The target is ferrous iron transport protein A from Bacillota.

Target sequence: MIGLNKLKIGEEGLVTEASKNNRRLKDLGLVKGARVKCVLKSPLGDPSAYDICGAVVAIRKEDASSVKVEVL

Starting nanobody, numbered sequentially along its chain: EVQLVESGGGQVETGGSLRLSCQASGSGLSLYYFAWFRQRPGKEREFVATISPSGSAATYGSSVKGRFTISRDNAKSTVYLQMNSLKPEDTAVYYCYAYRVESTSWGQGTQVTVSS

Predicted structure:
Amino acid sequence: MIGLNKLKIGEEGLVTEASKNNRRLKDLGLVKGARVKCVLKSPLGDPSAYDICGAVVAIRKEDASSVKVEVL
Amino acid sequence: EVQLVESGGGQVETGGSLRLSCQASGSGLSLYYFAWFRQRPGKEREFVATISPSGSAATYGSSVKGRFTISRDNAKSTVYLQMNSLKPEDTAVYYCYAYRVESTSWGQGTQVTVSS
């Protein structure tokens, strides 16, 4: 189980723990059981973009680390 | 919010070149990173290239590095993808994507077909 920010480009994860501190991430679909894929890492290293149930959203490393995933 | 319109797609022979354009409109455009993604037939959407807000830094997908160049002209609010040494495997719909923290937009896509 790792932070979402540790997912490598092209890797898919299953959310095991939603963020406790960021309701906005839950509203984007980062809830337990959701599938997520890292699709882009910016050239400056932050933010990264994730495909969350078909919607691609750019998320800061700090925020992404609050979501835990199991690499699939 | 940012609106994106791609153009420049078309059909070209193997080894040929095309230049895609993405016209951006909206507020705060200089704060955005831009990217190109593509979706090959039967495949998931994949990262192609991305460029920093100033245009000073760019990164590329491994399959296109050395052949494709992303650039931007902030005065014209336009992002380009110069595609050289095209292969049949580059056949895809190419999408422009604008992003900053939790603010993103997609274009509608432009078709690129590379014939053998």

All structures and binding changes here are computed, reflecting a model's assessment of each variant's interface rather than any measurement.

The first candidate changes tyrosine 97 to leucine in CDR3, and predicted recognition of the target is far better. Tyr97 rests against the target's Leu40 and Val56, whereas leucine only grazes Leu40, and the binder's Tyr99 also loses its contact with target Pro47. These losses do not explain the gain, though the ring may have been too bulky for this spot. The Leu97 design becomes the template.

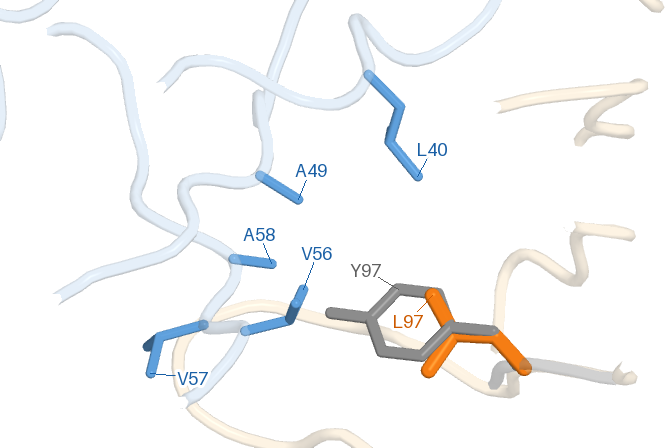
Tyrosine 97 to leucine near target Leu40, Val56 and Ala58, with the old side chain gray, the new one orange and target residues blue. Throughout, dashed lines are the polar contacts of just the one model drawn; the text goes by what most predictions agree on, which may be fewer bonds.

Versus the template, threonine 50 to serine in CDR2 is predicted to bind worse. Both side chains touch the target's Pro43. Binder Thr59 gains a hydrogen bond to the backbone of target Lys41, and binder Tyr99 trades its packing against target Ser42 for a hydrogen bond. Threonine's methyl group may provide a fit that these new bonds cannot replace, and Thr50 stays.

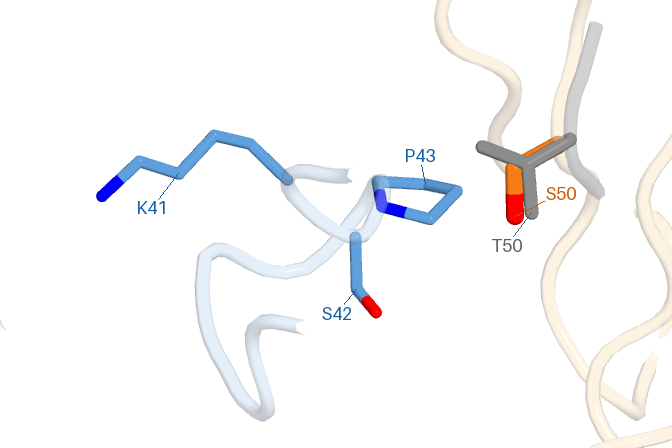
Threonine 50 to serine beside target Lys41, Ser42 and Pro43.

The alanine 35 to phenylalanine substitution in CDR1 sharply reduces predicted affinity. Ala35 just brushes the target's Leu40, and with phenylalanine the binder can no longer be placed reliably. A light contact need not mean spare room, and the ring probably does not fit.

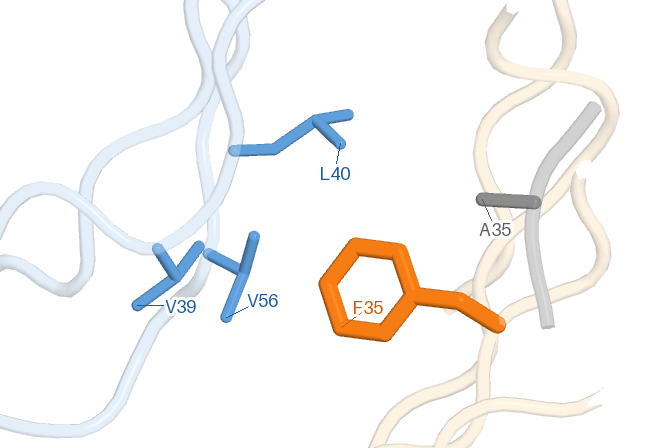
Alanine 35 to phenylalanine near target Val39, Leu40 and Val56.

Should serine 52 be changed to phenylalanine in CDR2, recognition is expected to deteriorate greatly. Either residue contacts the target's Leu44, but with the ring present, binder Tyr33 loses both its contact with Leu44 and its hydrogen bond to the backbone of target Asp46. The added bulk seems to disturb the binder's fit against this target loop.

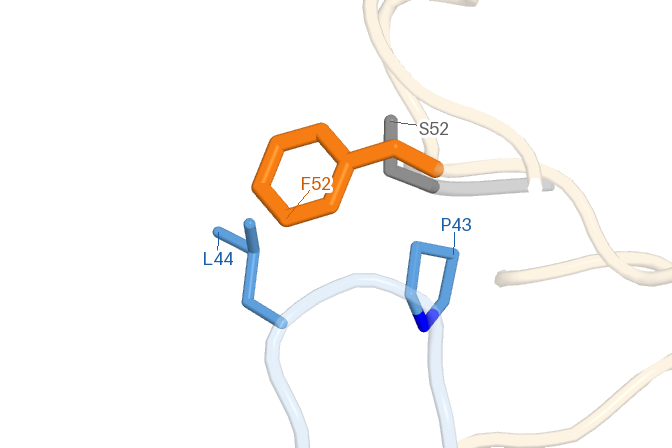
Serine 52 to phenylalanine beside target Pro43 and Leu44.

In the tyrosine 99 to glutamate candidate, modelled recognition is far poorer. Tyr99, in CDR3, lies against the target's Leu40, Ser42 and Ala58, while the glutamate variant has no dependable binding pose. A flexible, charged side chain is likely a poor stand-in for a ring on this largely nonpolar patch.

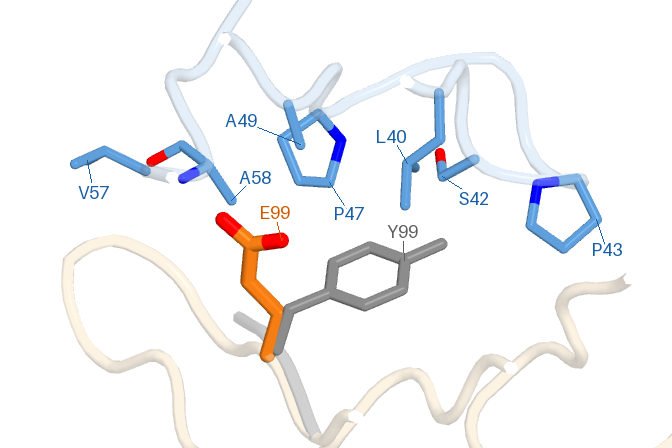
Tyrosine 99 to glutamate, laid onto the template's pose, near target Leu40, Ser42 and Ala58.

Compared with the template, alanine 57 to valine in CDR2 is predicted to bind about equally well. Alanine skims the target's Pro43 and Leu44, and valine makes fuller contact with both. There appears to be room here but little reward for filling it, so the template keeps Ala57.

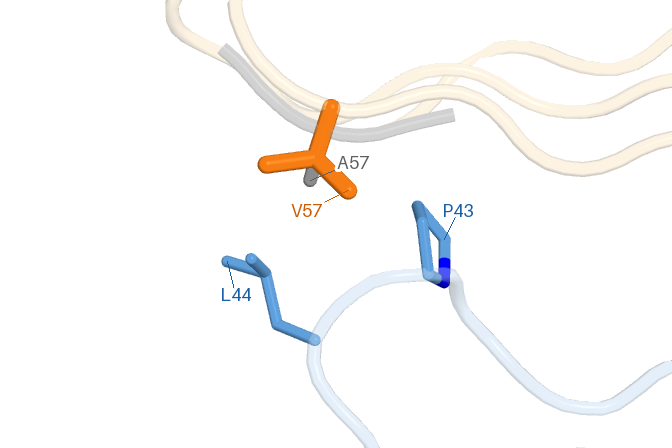
Alanine 57 to valine beside target Pro43 and Leu44.

The alanine 35 to leucine substitution greatly lowers computed affinity. Alanine's light touch on target Leu40 gives way to a complex that cannot be modelled with confidence. With an aliphatic and an aromatic replacement faring alike, size is the likely problem.

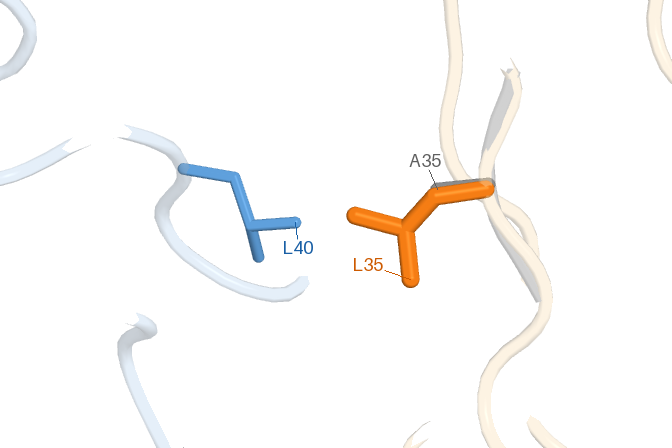
Alanine 35 to leucine, laid onto the template's pose, near target Leu40.

If arginine 100 is changed to threonine in CDR3, predicted recognition deteriorates severely. Arg100 has only a glancing contact with the target's Ala58, yet the threonine variant finds no reliable pose. The contacts do not account for this. Arginine may help shape the loop that presents its neighbors, Tyr99 and Val101.

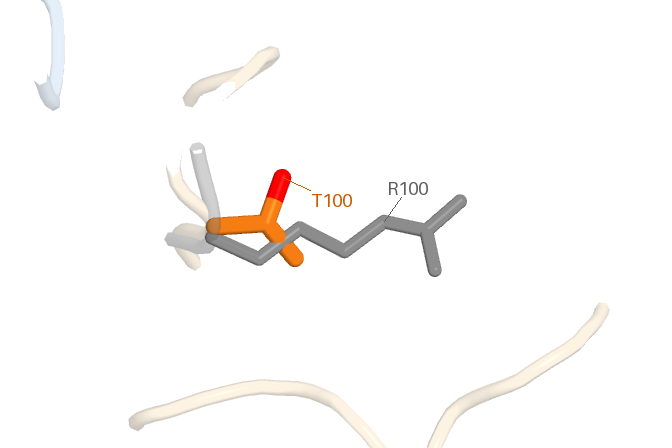
Arginine 100 to threonine, laid onto the template's pose, with no target residue close enough to be drawn.

With threonine 50 changed to tyrosine, modelled recognition is much poorer. Thr50 sits against target Pro43, and the tyrosine variant has no trustworthy placement. Together with the serine result, this suggests a closely sized space that serine underfills and tyrosine overfills.

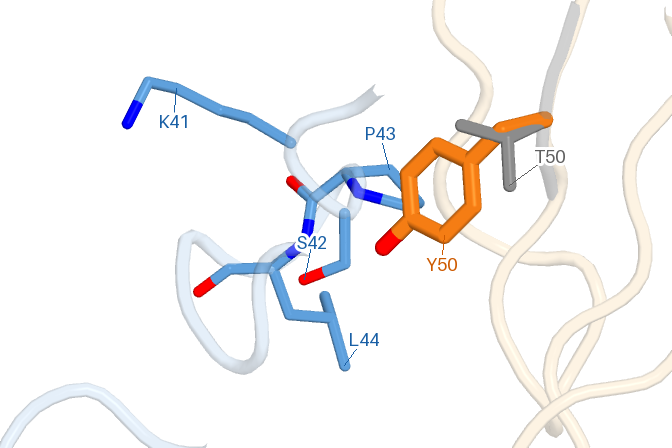
Threonine 50 to tyrosine, laid onto the template's pose, near target Lys41, Ser42, Pro43 and Leu44.

Against the template, tyrosine 99 to leucine is expected to bind far worse. The arrangement in which Tyr99 meets target Leu40, Ser42 and Ala58 gives way to an uncertain pose. Leucine is nonpolar but shorter and not flat, so hydrophobic character alone seems insufficient.

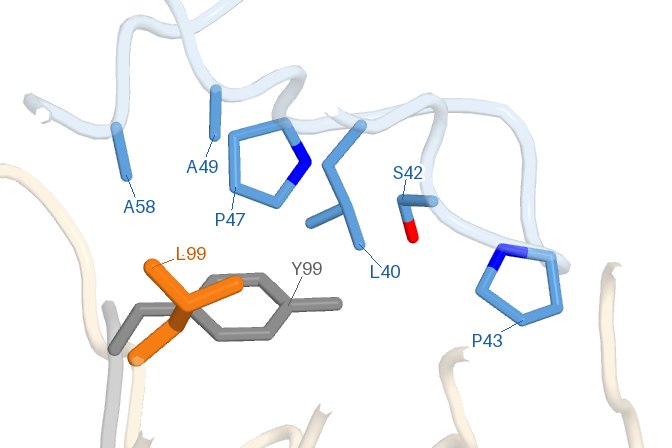
Tyrosine 99 to leucine near target Leu40, Ser42, Pro47 and Ala58.

The valine 101 to alanine substitution in CDR3 reduces predicted affinity. Valine touches the target's Pro47 and Arg60, while alanine retains only Arg60. Binder Tyr99 picks up contact with Pro47 and a hydrogen bond to target Ser42, but these apparently do not make up for valine's nonpolar bulk. Val101 is retained.

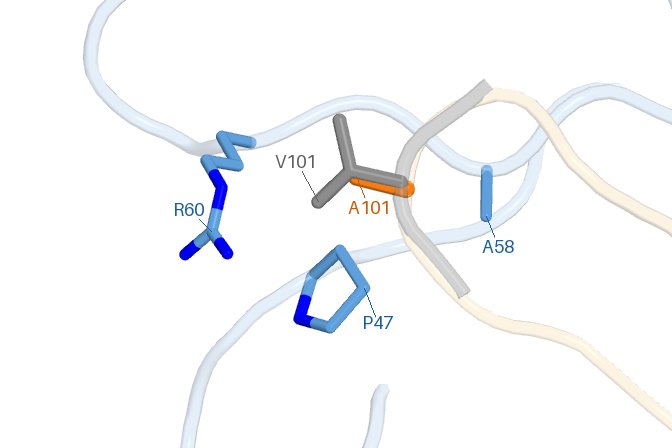
Valine 101 to alanine near target Pro47, Ala58 and Arg60.

Should tyrosine 99 become methionine, computed recognition falls steeply. In place of tyrosine's contacts with target Leu40, Ser42 and Ala58, there is again no settled binding mode. Methionine offers length, but it has neither a rigid ring nor a hydroxyl, and either could matter.

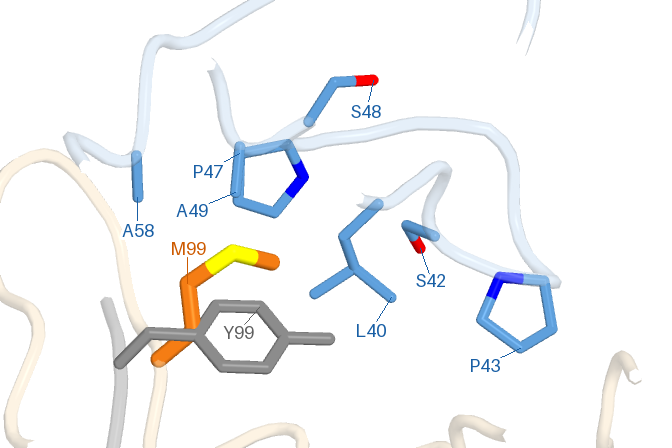
Tyrosine 99 to methionine near target Leu40, Ser42, Pro47 and Ala58.

In the tyrosine 99 to phenylalanine candidate, predicted recognition is far poorer. The ring still meets the target's Leu40 and Ala58, but it exchanges Ser42 for Pro47. Only the hydroxyl has been removed, which suggests that this polar tip helps seat the side chain beside Ser42, even though the template shows no hydrogen bond between them.

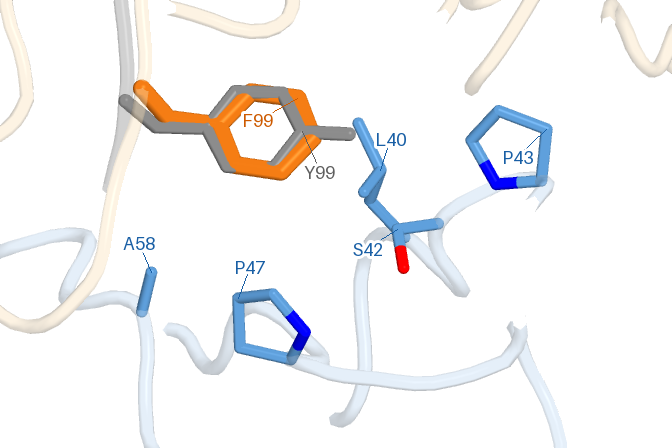
Tyrosine 99 to phenylalanine near target Leu40, Ser42, Pro47 and Ala58.

Versus the template, tyrosine 33 to glutamate in CDR1 is predicted to bind better. Tyr33 spreads across the target's Ser42, Pro43, Leu44 and Pro47 and hydrogen-bonds to the backbone of Asp46. Glutamate gives these up for a hydrogen bond to Ser42, while binder Ala57 settles against Pro43. A well-placed polar bond may be worth more here than broad coverage by a ring. This design, with Glu33 and Leu97, becomes the template.

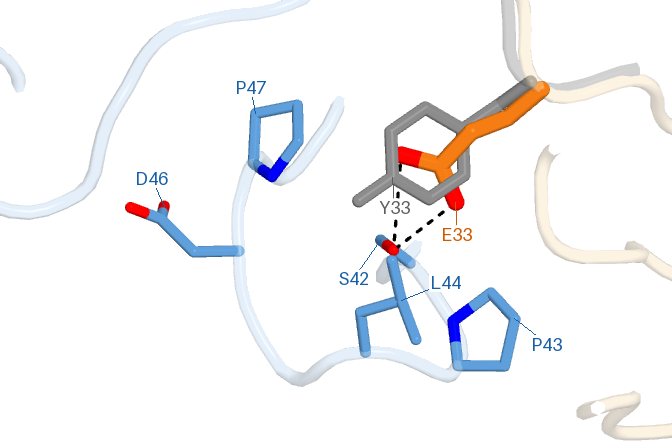
Tyrosine 33 to glutamate beside target Ser42, Pro43, Leu44, Asp46 and Pro47.

The glutamate 33 to isoleucine substitution strongly reduces modelled affinity. Isoleucine cannot form glutamate's hydrogen bond to target Ser42, and the binder's placement becomes uncertain. Both tyrosine and glutamate offer a polar group to this target loop, which may be what isoleucine lacks.

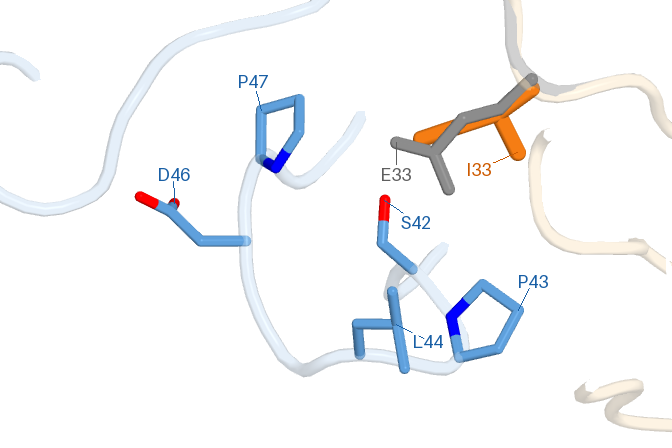
Glutamate 33 to isoleucine near target Ser42, Pro43, Leu44 and Pro47.

If glutamate 33 is replaced by leucine, recognition is expected to deteriorate greatly. Leucine touches the target's Pro43 but gives up the hydrogen bond to Ser42, and binder Glu102 loses its packing against target Arg24. This supports the inference that position 33 needs a hydrogen-bonding side chain, despite the nonpolar residues nearby.

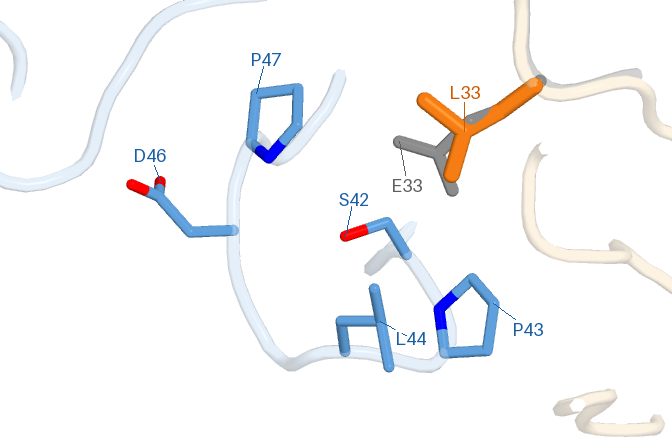
Glutamate 33 to leucine near target Ser42, Pro43, Leu44 and Pro47.

When serine 52 is changed to phenylalanine on the Glu33 template, predicted recognition is far poorer. Serine contacts target Leu44, whereas the variant cannot be positioned with confidence. The earlier loss therefore seems to involve more than disturbing binder Tyr33, and the ring is probably too large with either neighbor.

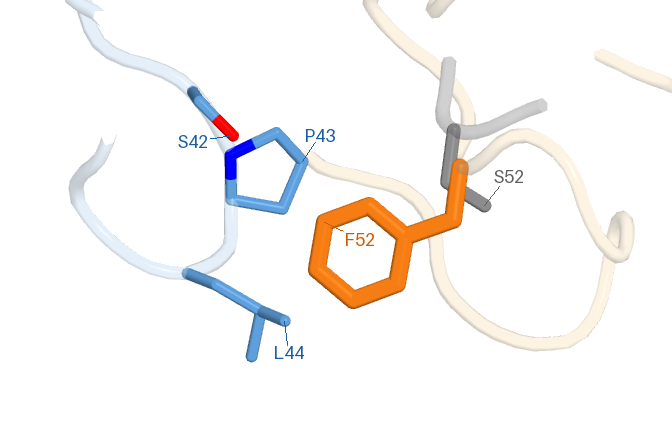
Serine 52 to phenylalanine near target Ser42, Pro43 and Leu44.

Compared with the template, serine 52 to aspartate is predicted to bind about as well. Aspartate preserves serine's contact with target Leu44 and adds nothing new. The position appears to tolerate a negative charge on a compact side chain, and the template keeps Ser52.

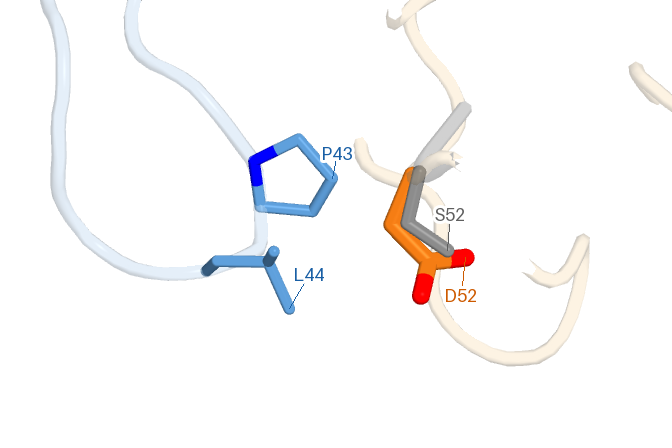
Serine 52 to aspartate beside target Pro43 and Leu44.

The tyrosine 99 to phenylalanine substitution, made on the Glu33 template, greatly reduces predicted affinity. Phenylalanine keeps target Leu40 but loses Ser42 and Ala58, while binder Glu33 gains a packing contact with Ser42. On both templates, removing the hydroxyl costs position 99 its contact with Ser42, which strengthens the case that the whole tyrosine is needed.

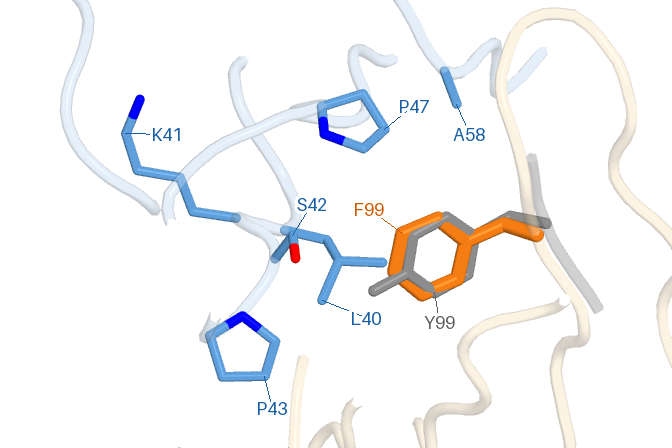
Tyrosine 99 to phenylalanine near target Leu40, Ser42, Pro47 and Ala58.

The best design overall carries tyrosine 97 to leucine and tyrosine 33 to glutamate. It is predicted to bind far better than the starting nanobody, and its interface is modelled with confidence.

Final sequence: EVQLVESGGGQVETGGSLRLSCQASGSGLSLYEFAWFRQRPGKEREFVATISPSGSAATYGSSVKGRFTISRDNAKSTVYLQMNSLKPEDTAVYYCLAYRVESTSWGQGTQVTVSS

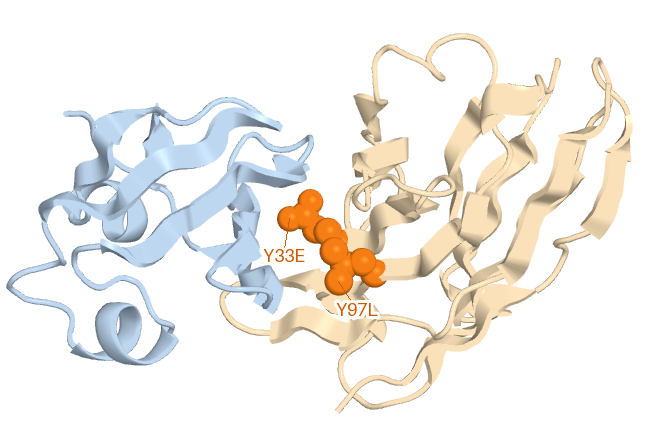
The whole final complex, with the target pale blue, the binder pale orange and the side chains that differ from the start, Glu33 and Leu97, as orange spheres.

The predictions favor a binder that fits closely around the target's Leu40, the loop from Ser42 to Pro47 and the strand from Val56 to Ala58. In CDR3 they favor tyrosine at 99, apparently for both ring and hydroxyl, with leucine over tyrosine at 97, arginine over threonine at 100 and valine over alanine at 101. Facing the target loop, they favor a hydrogen-bonding residue at binder position 33, with glutamate the best of those tried, threonine at 50 and a compact serine or aspartate at 52. Position 35 does best as alanine, while 57 accepts alanine or valine.

Other modelled contacts carry the interface but were not tested by substitution. The binder's Phe37 and Phe47 cover target Leu40, Trp106 meets Val56 and Thr59 meets Pro43. Binder Glu44 and Glu102 form salt bridges with target Lys37 and Arg24 respectively, although Glu102 also lies near the like charge of Asp63. Glu102 and Thr104 hydrogen-bond to the target's backbone at Ala58 and Val56.

The predictions argue against bulky side chains at binder positions 35, 50 and 52, purely nonpolar ones at 33, and replacing Tyr99, even with phenylalanine. They favor fit and well-placed polar groups over sheer contact, since both gains come from replacing a tyrosine with a smaller residue that touches less of the target.